# Minibinder mutations against a bacterial FCP1 homology domain-containing protein

Target sequence: MNIYLDIDGVILANDIQEAKHSKEFIKYLTDNHNVYWLTTHCKGDAEYTVNFVSRYFDPETIELLKKIKPTNWDTLKTEAIDFDKPFLWFDDQLFDSEKDELDCRNLLDSWIEIDLSKNVDQLKDLIENFPSKSNG

Starting binder: GRSKEAFERLNRVIDKYLEVRAAGVDVPEARRILKRAKEAARYGDPRFFEEAYEKLERILERQ

Here is the predicted structure of the unmutated complex.
Amino acid sequence: MNIYLDIDGVILANDIQEAKHSKEFIKYLTDNHNVYWLTTHCKGDAEYTVNFVSRYFDPETIELLKKIKPTNWDTLKTEAIDFDKPFLWFDDQLFDSEKDELDCRNLLDSWIEIDLSKNVDQLKDLIENFPSKSNG
Amino acid sequence: GRSKEAFERLNRVIDKYLEVRAAGVDVPEARRILKRAKEAARYGDPRFFEEAYEKLERILERQ
Repeated sequence: MNIYLDIDGVILANDIQEAKHSKEFIKYLTDNHNVYWLTTHCKGDAEYTVNFVSRYFDPETIELLKKIKPTNWDTLKTEAIDFDKPFLWFDDQLFDSEKDELDCRNLLDSWIEIDLSKNVDQLKDLIENFPSKSNG
Repeated sequence: GRSKEAFERLNRVIDKYLEVRAAGVDVPEARRILKRAKEAARYGDPRFFEEAYEKLERILERQ
């Protein structure tokens, strides 16, 4: 399955520290899925993105992050999504126009809202009961 | 993921920019305005978002 992964508010808490369970979550995603950066910190250059986050993660996690593929988009993150394939998008906030792009395709449930302020263990809960889409 | 207030203000600017882009009026100027607003989101200055929104509205009014 294609996974689109944000950084801020998802694997970095409060934009300044590694989110709880982020290593296990990143490992689960990269071991089992086709993972893409979908973040303001990646505009076509995954090496830049890994360098940006490297100060927040241990060396083992950094090696996992290097497996994540880049995306390139201009105004809306939805520009980089392959809508013809099953996907999940892990992000804490979407712009209204991004929600509209998903909703008009009946894919709003493909956005998995991360809110670590409401559930600090959310990444672990997702590993234990990972959202599933039919093989389609 | 930046502050919720800054994100919501940028959301309004993005929506207005997309209206200008769809209208096809002075899109290069509109892109410069959006770029400044995205940079301002890093500093959280709410007056800058309102200025960007108003400038985009004025562009849209030219059609």

All structures and outcomes here were computed, and none was measured.

## Candidate 1: L to T at position 56

Relative to the running best, the starting design, this mutation gave a far poorer predicted binder. L56, in binder helix 3, had no lasting target contact, yet the T56 variant could not be placed reliably. A small polar residue may have weakened the binder's fold.

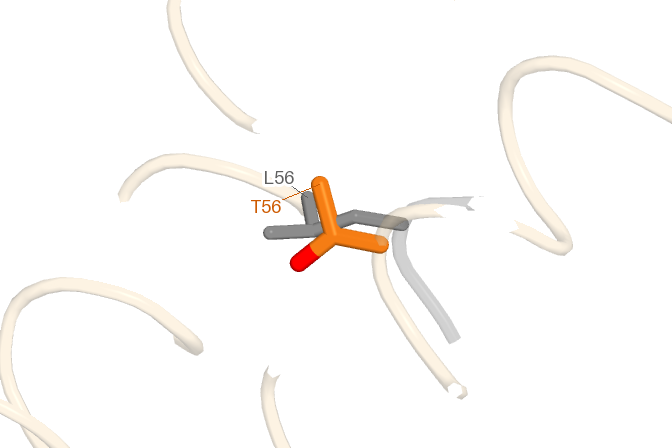
L to T at position 56, with the old side chain gray and the new orange; target residues, blue in close-ups, were too distant to draw. Throughout, dashed lines are the polar contacts of just the one model drawn; some don't hold up in repeat predictions, and the text doesn't count them.

## Candidate 2: A to K at position 52

Assessed computationally, this candidate greatly underperformed the running best. Neither residue at this helix 3 position engaged the target. Binder K38 moved its hydrogen bond from the target's D74 backbone to that of T75, and binder R2 and R31 gained packing, but these changes did not explain the loss.

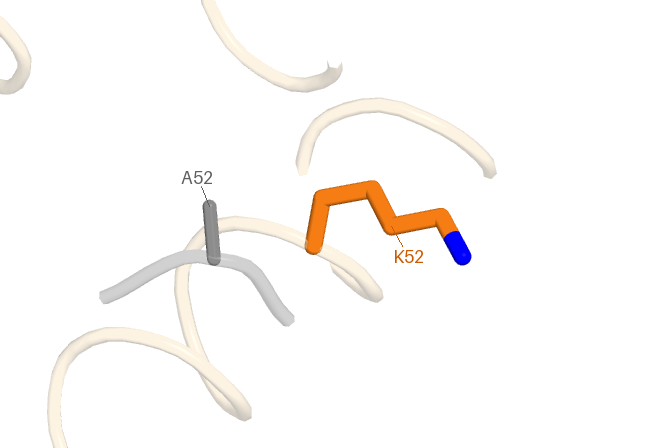
A to K at position 52, with the old binder overlaid on the new pose and no target residue nearby.

## Candidate 3: G to A at position 1, L to Y at position 10, K to L at position 38

Computationally, this binder bound very unfavorably compared with the running best. G1 had hydrogen-bonded to target D92, L10 had rested against target F95, and K38 had hydrogen-bonded to the target's D74 backbone. No dependable binding mode remained, and no single mutation could be blamed.

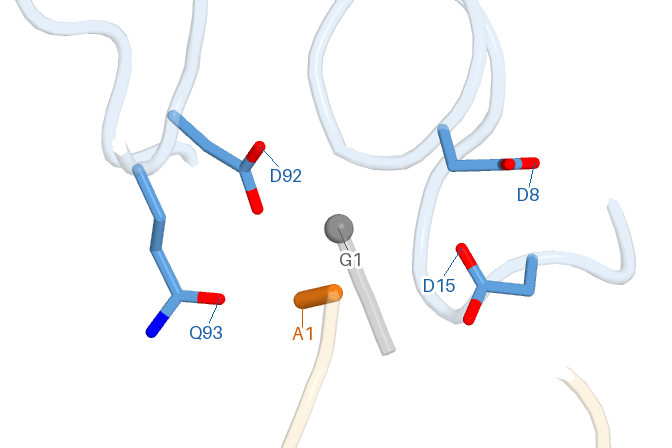
G to A at position 1, beside target D8, D15, D92 and Q93.

## Candidate 4: L to I at position 10

This mutation likely made the binder much looser than the running best, by prediction. L10, in helix 1, had lain against target F95; with isoleucine, the binder's placement became uncertain. Both residues are hydrophobic, so shape probably mattered: isoleucine branches nearer the backbone and suits helices less well.

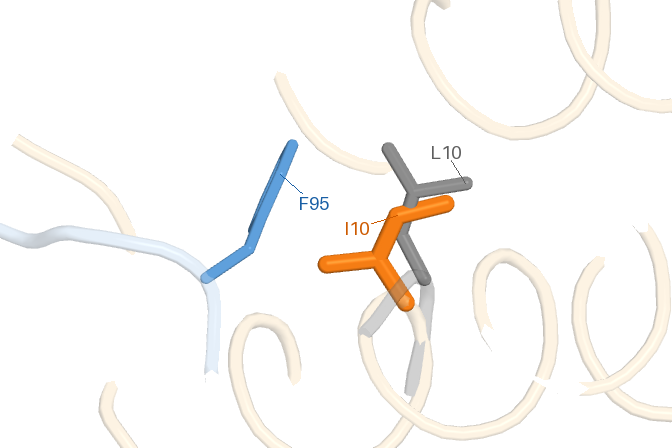
L to I at position 10, beside target F95.

## Candidate 5: F to L at position 7

The predicted effect of this mutation on binding was strongly negative. F7, in helix 1, had covered the target loop residues Q93, L94 and F95, whereas the leucine variant found no convincing fit. Leucine presumably could not replace the ring's broad, flat surface.

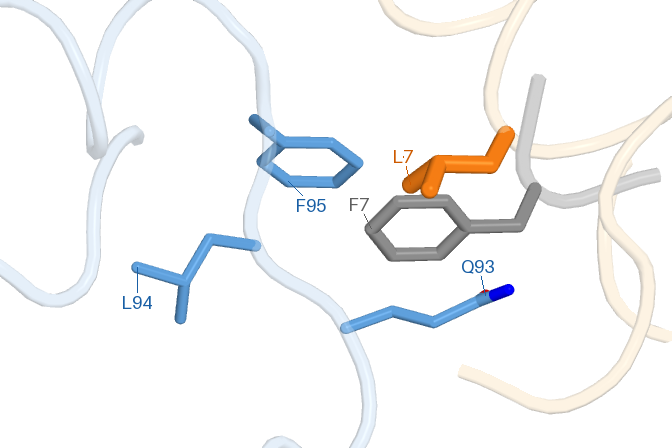
F to L at position 7, facing target Q93, L94 and F95.

## Candidate 6: R to I at position 21

Compared with the running best, this mutation was predicted to reduce affinity sharply. R21, in helix 1, had only grazed target T75 and E79, and isoleucine held no contact. Lost long-range attraction to E79 may have contributed, though such faint contacts hardly explained the drop.

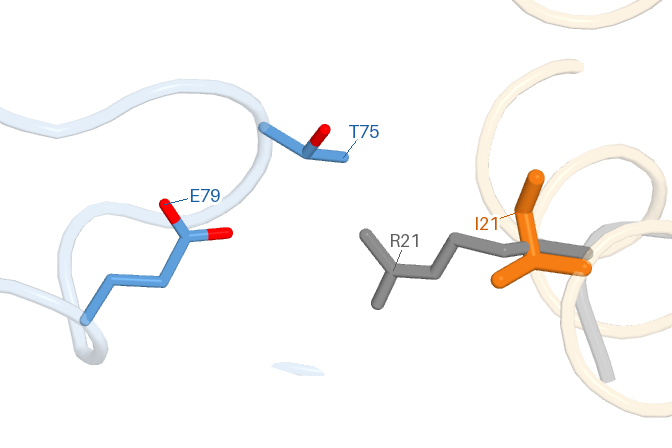
R to I at position 21, near target T75 and E79.

## Candidate 7: G to S at position 1, I to A at position 14, L to A at position 18

Relative to the running best, these mutations gave a much poorer modelled binder. S1 lacked glycine's hydrogen bond to target D92. A14 still met target F95, but A18 gave up leucine's packing against target L76 and merely brushed target S97.

The binder shifted, gaining contacts that included a salt bridge from its R21 to target E101, while its D15 lost a hydrogen bond to target S97. Shrinking two hydrophobic side chains may have unseated helix 1, though no mutation was isolated.

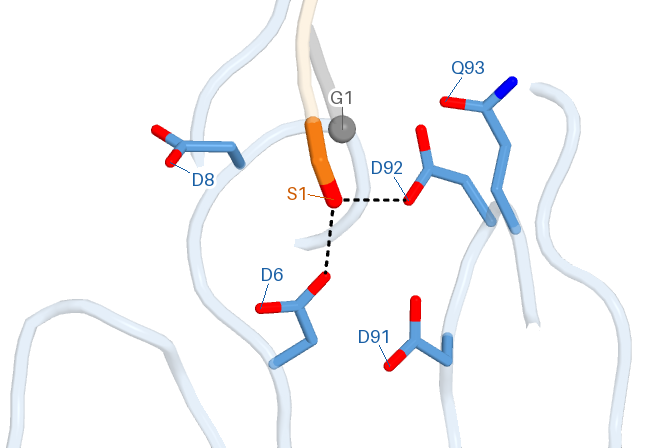
G to S at position 1, near target D6, D8, D91, D92 and Q93.

## Candidate 8: I to V at position 14

When assessed, this candidate was predicted to outperform the running best, and it was carried forward. Valine kept isoleucine's contact with target F95, and binder K38 added a hydrogen bond to the target's T75 backbone. Trimming one carbon from this helix 1 residue perhaps let the binder settle better while staying hydrophobic.

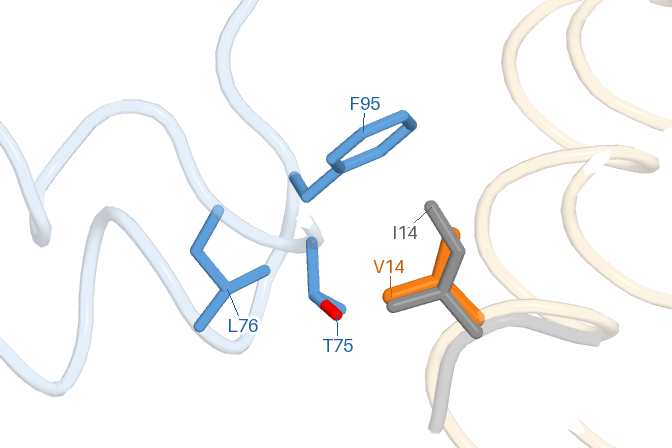
I to V at position 14, facing target T75, L76 and F95.

## Candidate 9: V to W at position 14, R to H at position 31, R to K at position 42

In the calculations, this binder bound far less favorably than the running best. V14 had touched target F95, while in helix 2, R31 had formed a salt bridge with target D74 and R42 a hydrogen bond with target H41. No credible complex emerged. Tryptophan's bulk or the loss of charge at position 31 could have contributed.

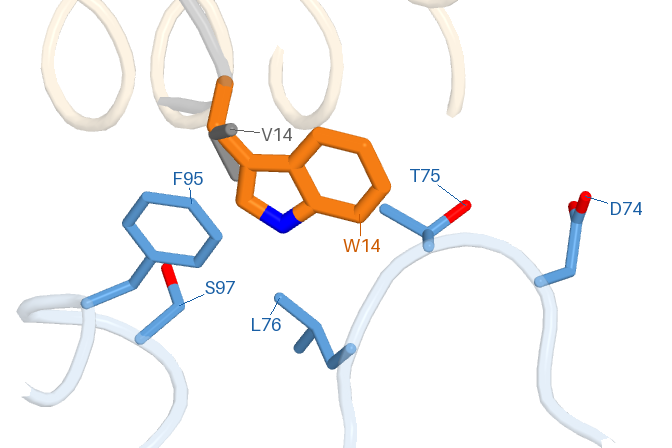
V to W at position 14, overlaid on the earlier pose, with target D74, T75, L76, F95 and S97.

## Candidate 10: G to S at position 1, R to I at position 2, K to E at position 38

Together, these mutations were expected to make a tighter binder, and all three joined V14 in the running best. In the binder's N-terminal loop, G1 had by then lacked a stable contact, and R2 had only skimmed the target. S1 now sat against target D8 and hydrogen-bonded to target D92 and, through backbone, target D15. I2 made a backbone hydrogen bond with target Q93.

E38 lost lysine's bonds to the target's D74 and T75 backbone, but binder K35 gained a hydrogen bond and salt bridge with D74, despite approaching the like-charged target K43. Better anchoring of the terminus plausibly helped, although the mutations' effects were not separated.

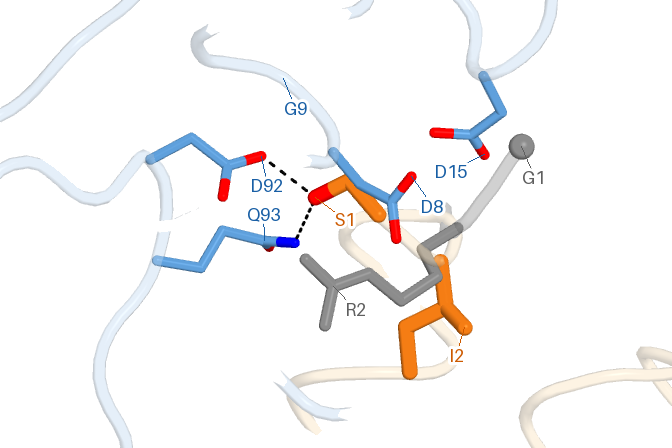
G to S at position 1 and R to I at position 2, with the old binder overlaid on the new pose, near target D8, G9, D15, D92 and Q93.

## Candidate 11: F to M at position 7, E to I at position 38, Q to L at position 63

The computed effect of these mutations on binding was negative. M7 reached target Q93 and F95 but not L94. I38 gained contact with target F95, and terminal position 63 stayed unengaged. Binder R31 and L34 gained packing against target T75, while binder S1 and N11 lost theirs against target D8 and F95, respectively. The new contacts apparently did not repay the losses.

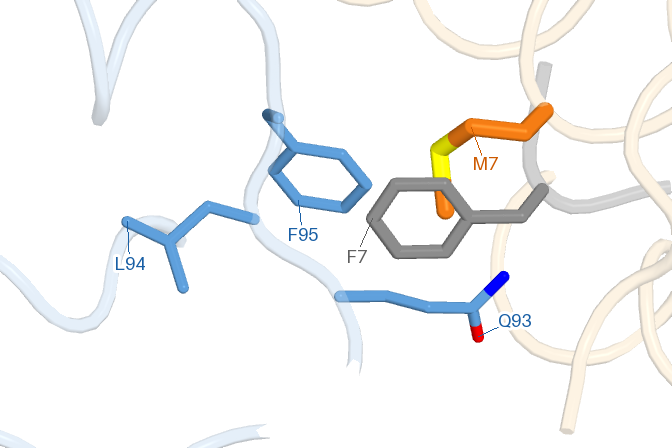
F to M at position 7, facing target Q93, L94 and F95.

## Candidate 12: F to V at position 7

This mutation was predicted to leave affinity far below that of the running best. Without the ring spanning target Q93, L94 and F95, the binder had no well-defined position. Valine was probably too short to cover that loop.

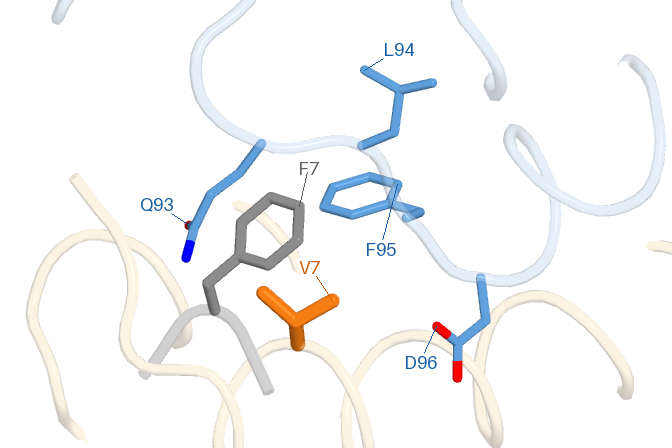
F to V at position 7, facing target Q93, L94, F95 and D96.

## Candidate 13: D to N at position 26

Relative to the running best, this mutation gave an equivalent predicted binder and was not kept. Neither residue in this binder loop held a target contact, so the charge seemed to matter little.

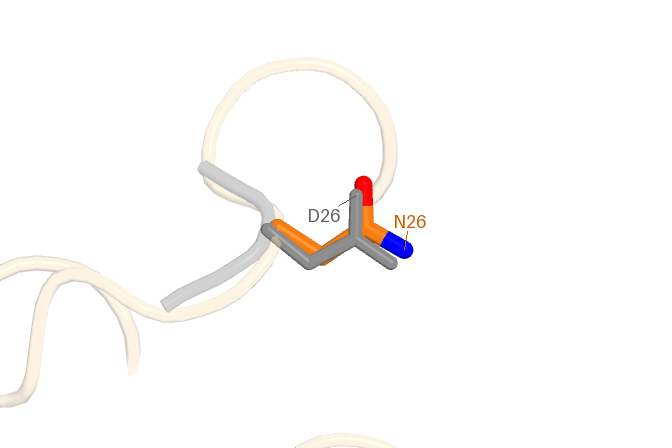
D to N at position 26, with no target residue close enough to draw.

## Candidate 14: V to I at position 14, I to A at position 33, E to I at position 38

Assessed by computation, this candidate underperformed the running best. I14 reached target L76 as well as F95, I38 gained contact with F95, and position 33 in helix 2 stayed off the interface. The binder shifted, bringing its R42 near the like-charged target K77, and its S1 and N11 again lost packing. Candidate 11 shared those losses and I38, which cast suspicion on that residue without isolating it.

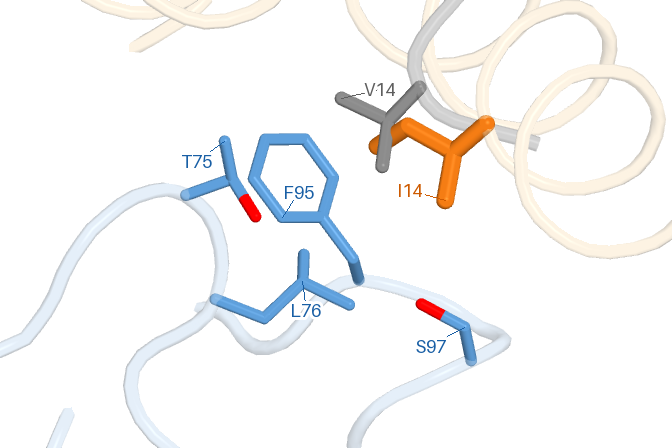
V to I at position 14, near target T75, L76, F95 and S97.

## Candidate 15: F to L at position 7, R to F at position 21, R to A at position 31

As modelled, this binder bound very unfavorably compared with the running best. It lacked F7's ring, R21's light touch on target T75 and E79, and R31's salt bridge to target D74, and could not be positioned with confidence. L7 alone had been damaging earlier and may have sufficed here.

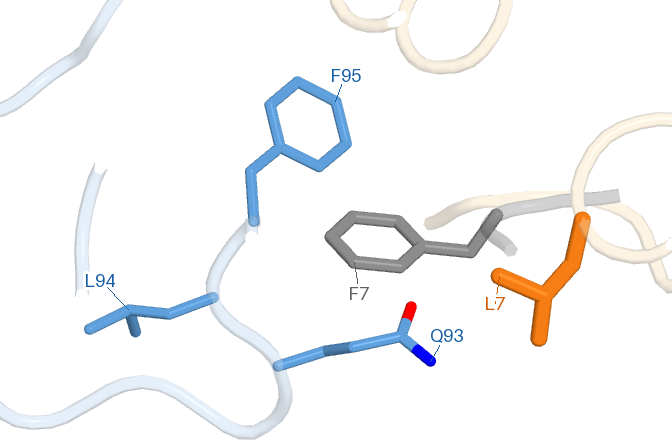
F to L at position 7, beside target Q93, L94 and F95.

## Candidate 16: F to Y at position 7, R to Q at position 21, R to V at position 31

These mutations were expected to make the binder much looser than the running best. No trustworthy arrangement replaced the old contacts. Tyrosine kept a ring, but its hydroxyl may have fitted poorly against the target loop. Removing two arginines near target D74 and E79 was another possible cause.

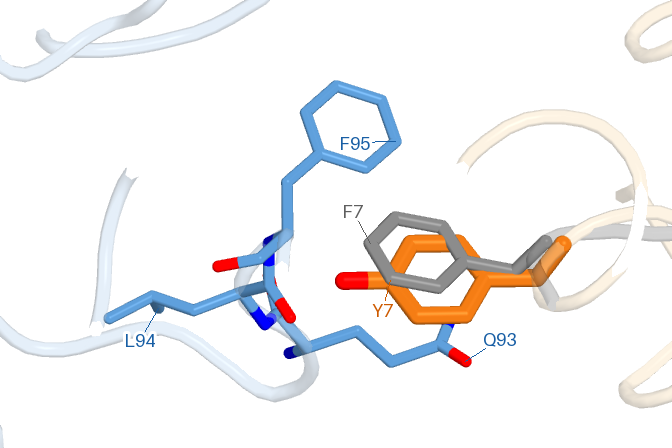
F to Y at position 7, overlaid on the earlier pose, with target Q93, L94 and F95.

## Candidate 17: P to T at position 28, P to V at position 46, E to D at position 54

The predicted effect of these mutations was about neutral, and the running best stood. These positions in helices 2 and 3 had no persistent target contact before or after, consistent with that tolerance.

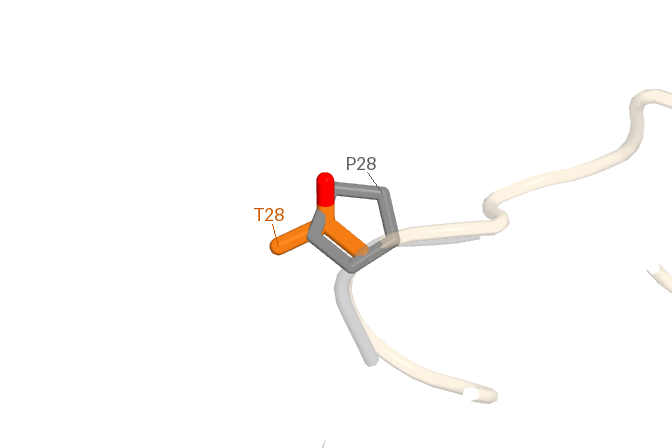
P to T at position 28, with no target residue close enough to draw.

## The resulting design

Candidate 10 was the overall best, predicted to bind far better than the start. It carried G to S at position 1, R to I at position 2, I to V at position 14 and K to E at position 38.

Final binder: SISKEAFERLNRVVDKYLEVRAAGVDVPEARRILKRAEEAARYGDPRFFEEAYEKLERILERQ

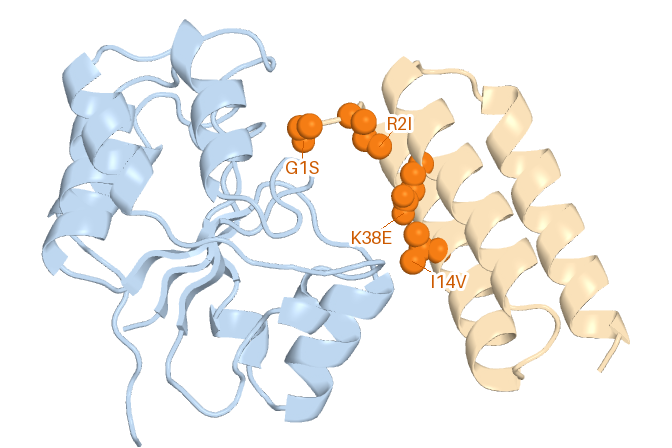
The whole final complex, with the target pale blue, the binder pale orange and side chains that differ from the start as orange spheres.

## What the predictions favored

The predictions favored a closely fitted hydrophobic face on binder helix 1 around target F95: phenylalanine at position 7, leucine at 10 and the compact valine at 14. Alongside it, binder Y17 and L18 covered target T75 and L76, while polar N11 and D15 hydrogen-bonded to target D96 and S97, though none of these four was tested alone.

The favored design also had a small polar S1 among the target's aspartates, a backbone hydrogen bond from position 2 to target Q93, positive R31 and K35 facing target D74, and R21 near target E79.

The predictions disfavored replacing F7, L10 or R21, and combinations that enlarged V14, removed R31 or put isoleucine at 38. Extra hydrophobic contact was no guarantee of improvement. Nor was lying outside the interface a guarantee of safety: threonine at 56 and lysine at 52 were both strongly disfavored, possibly because they disturbed the binder's own fold.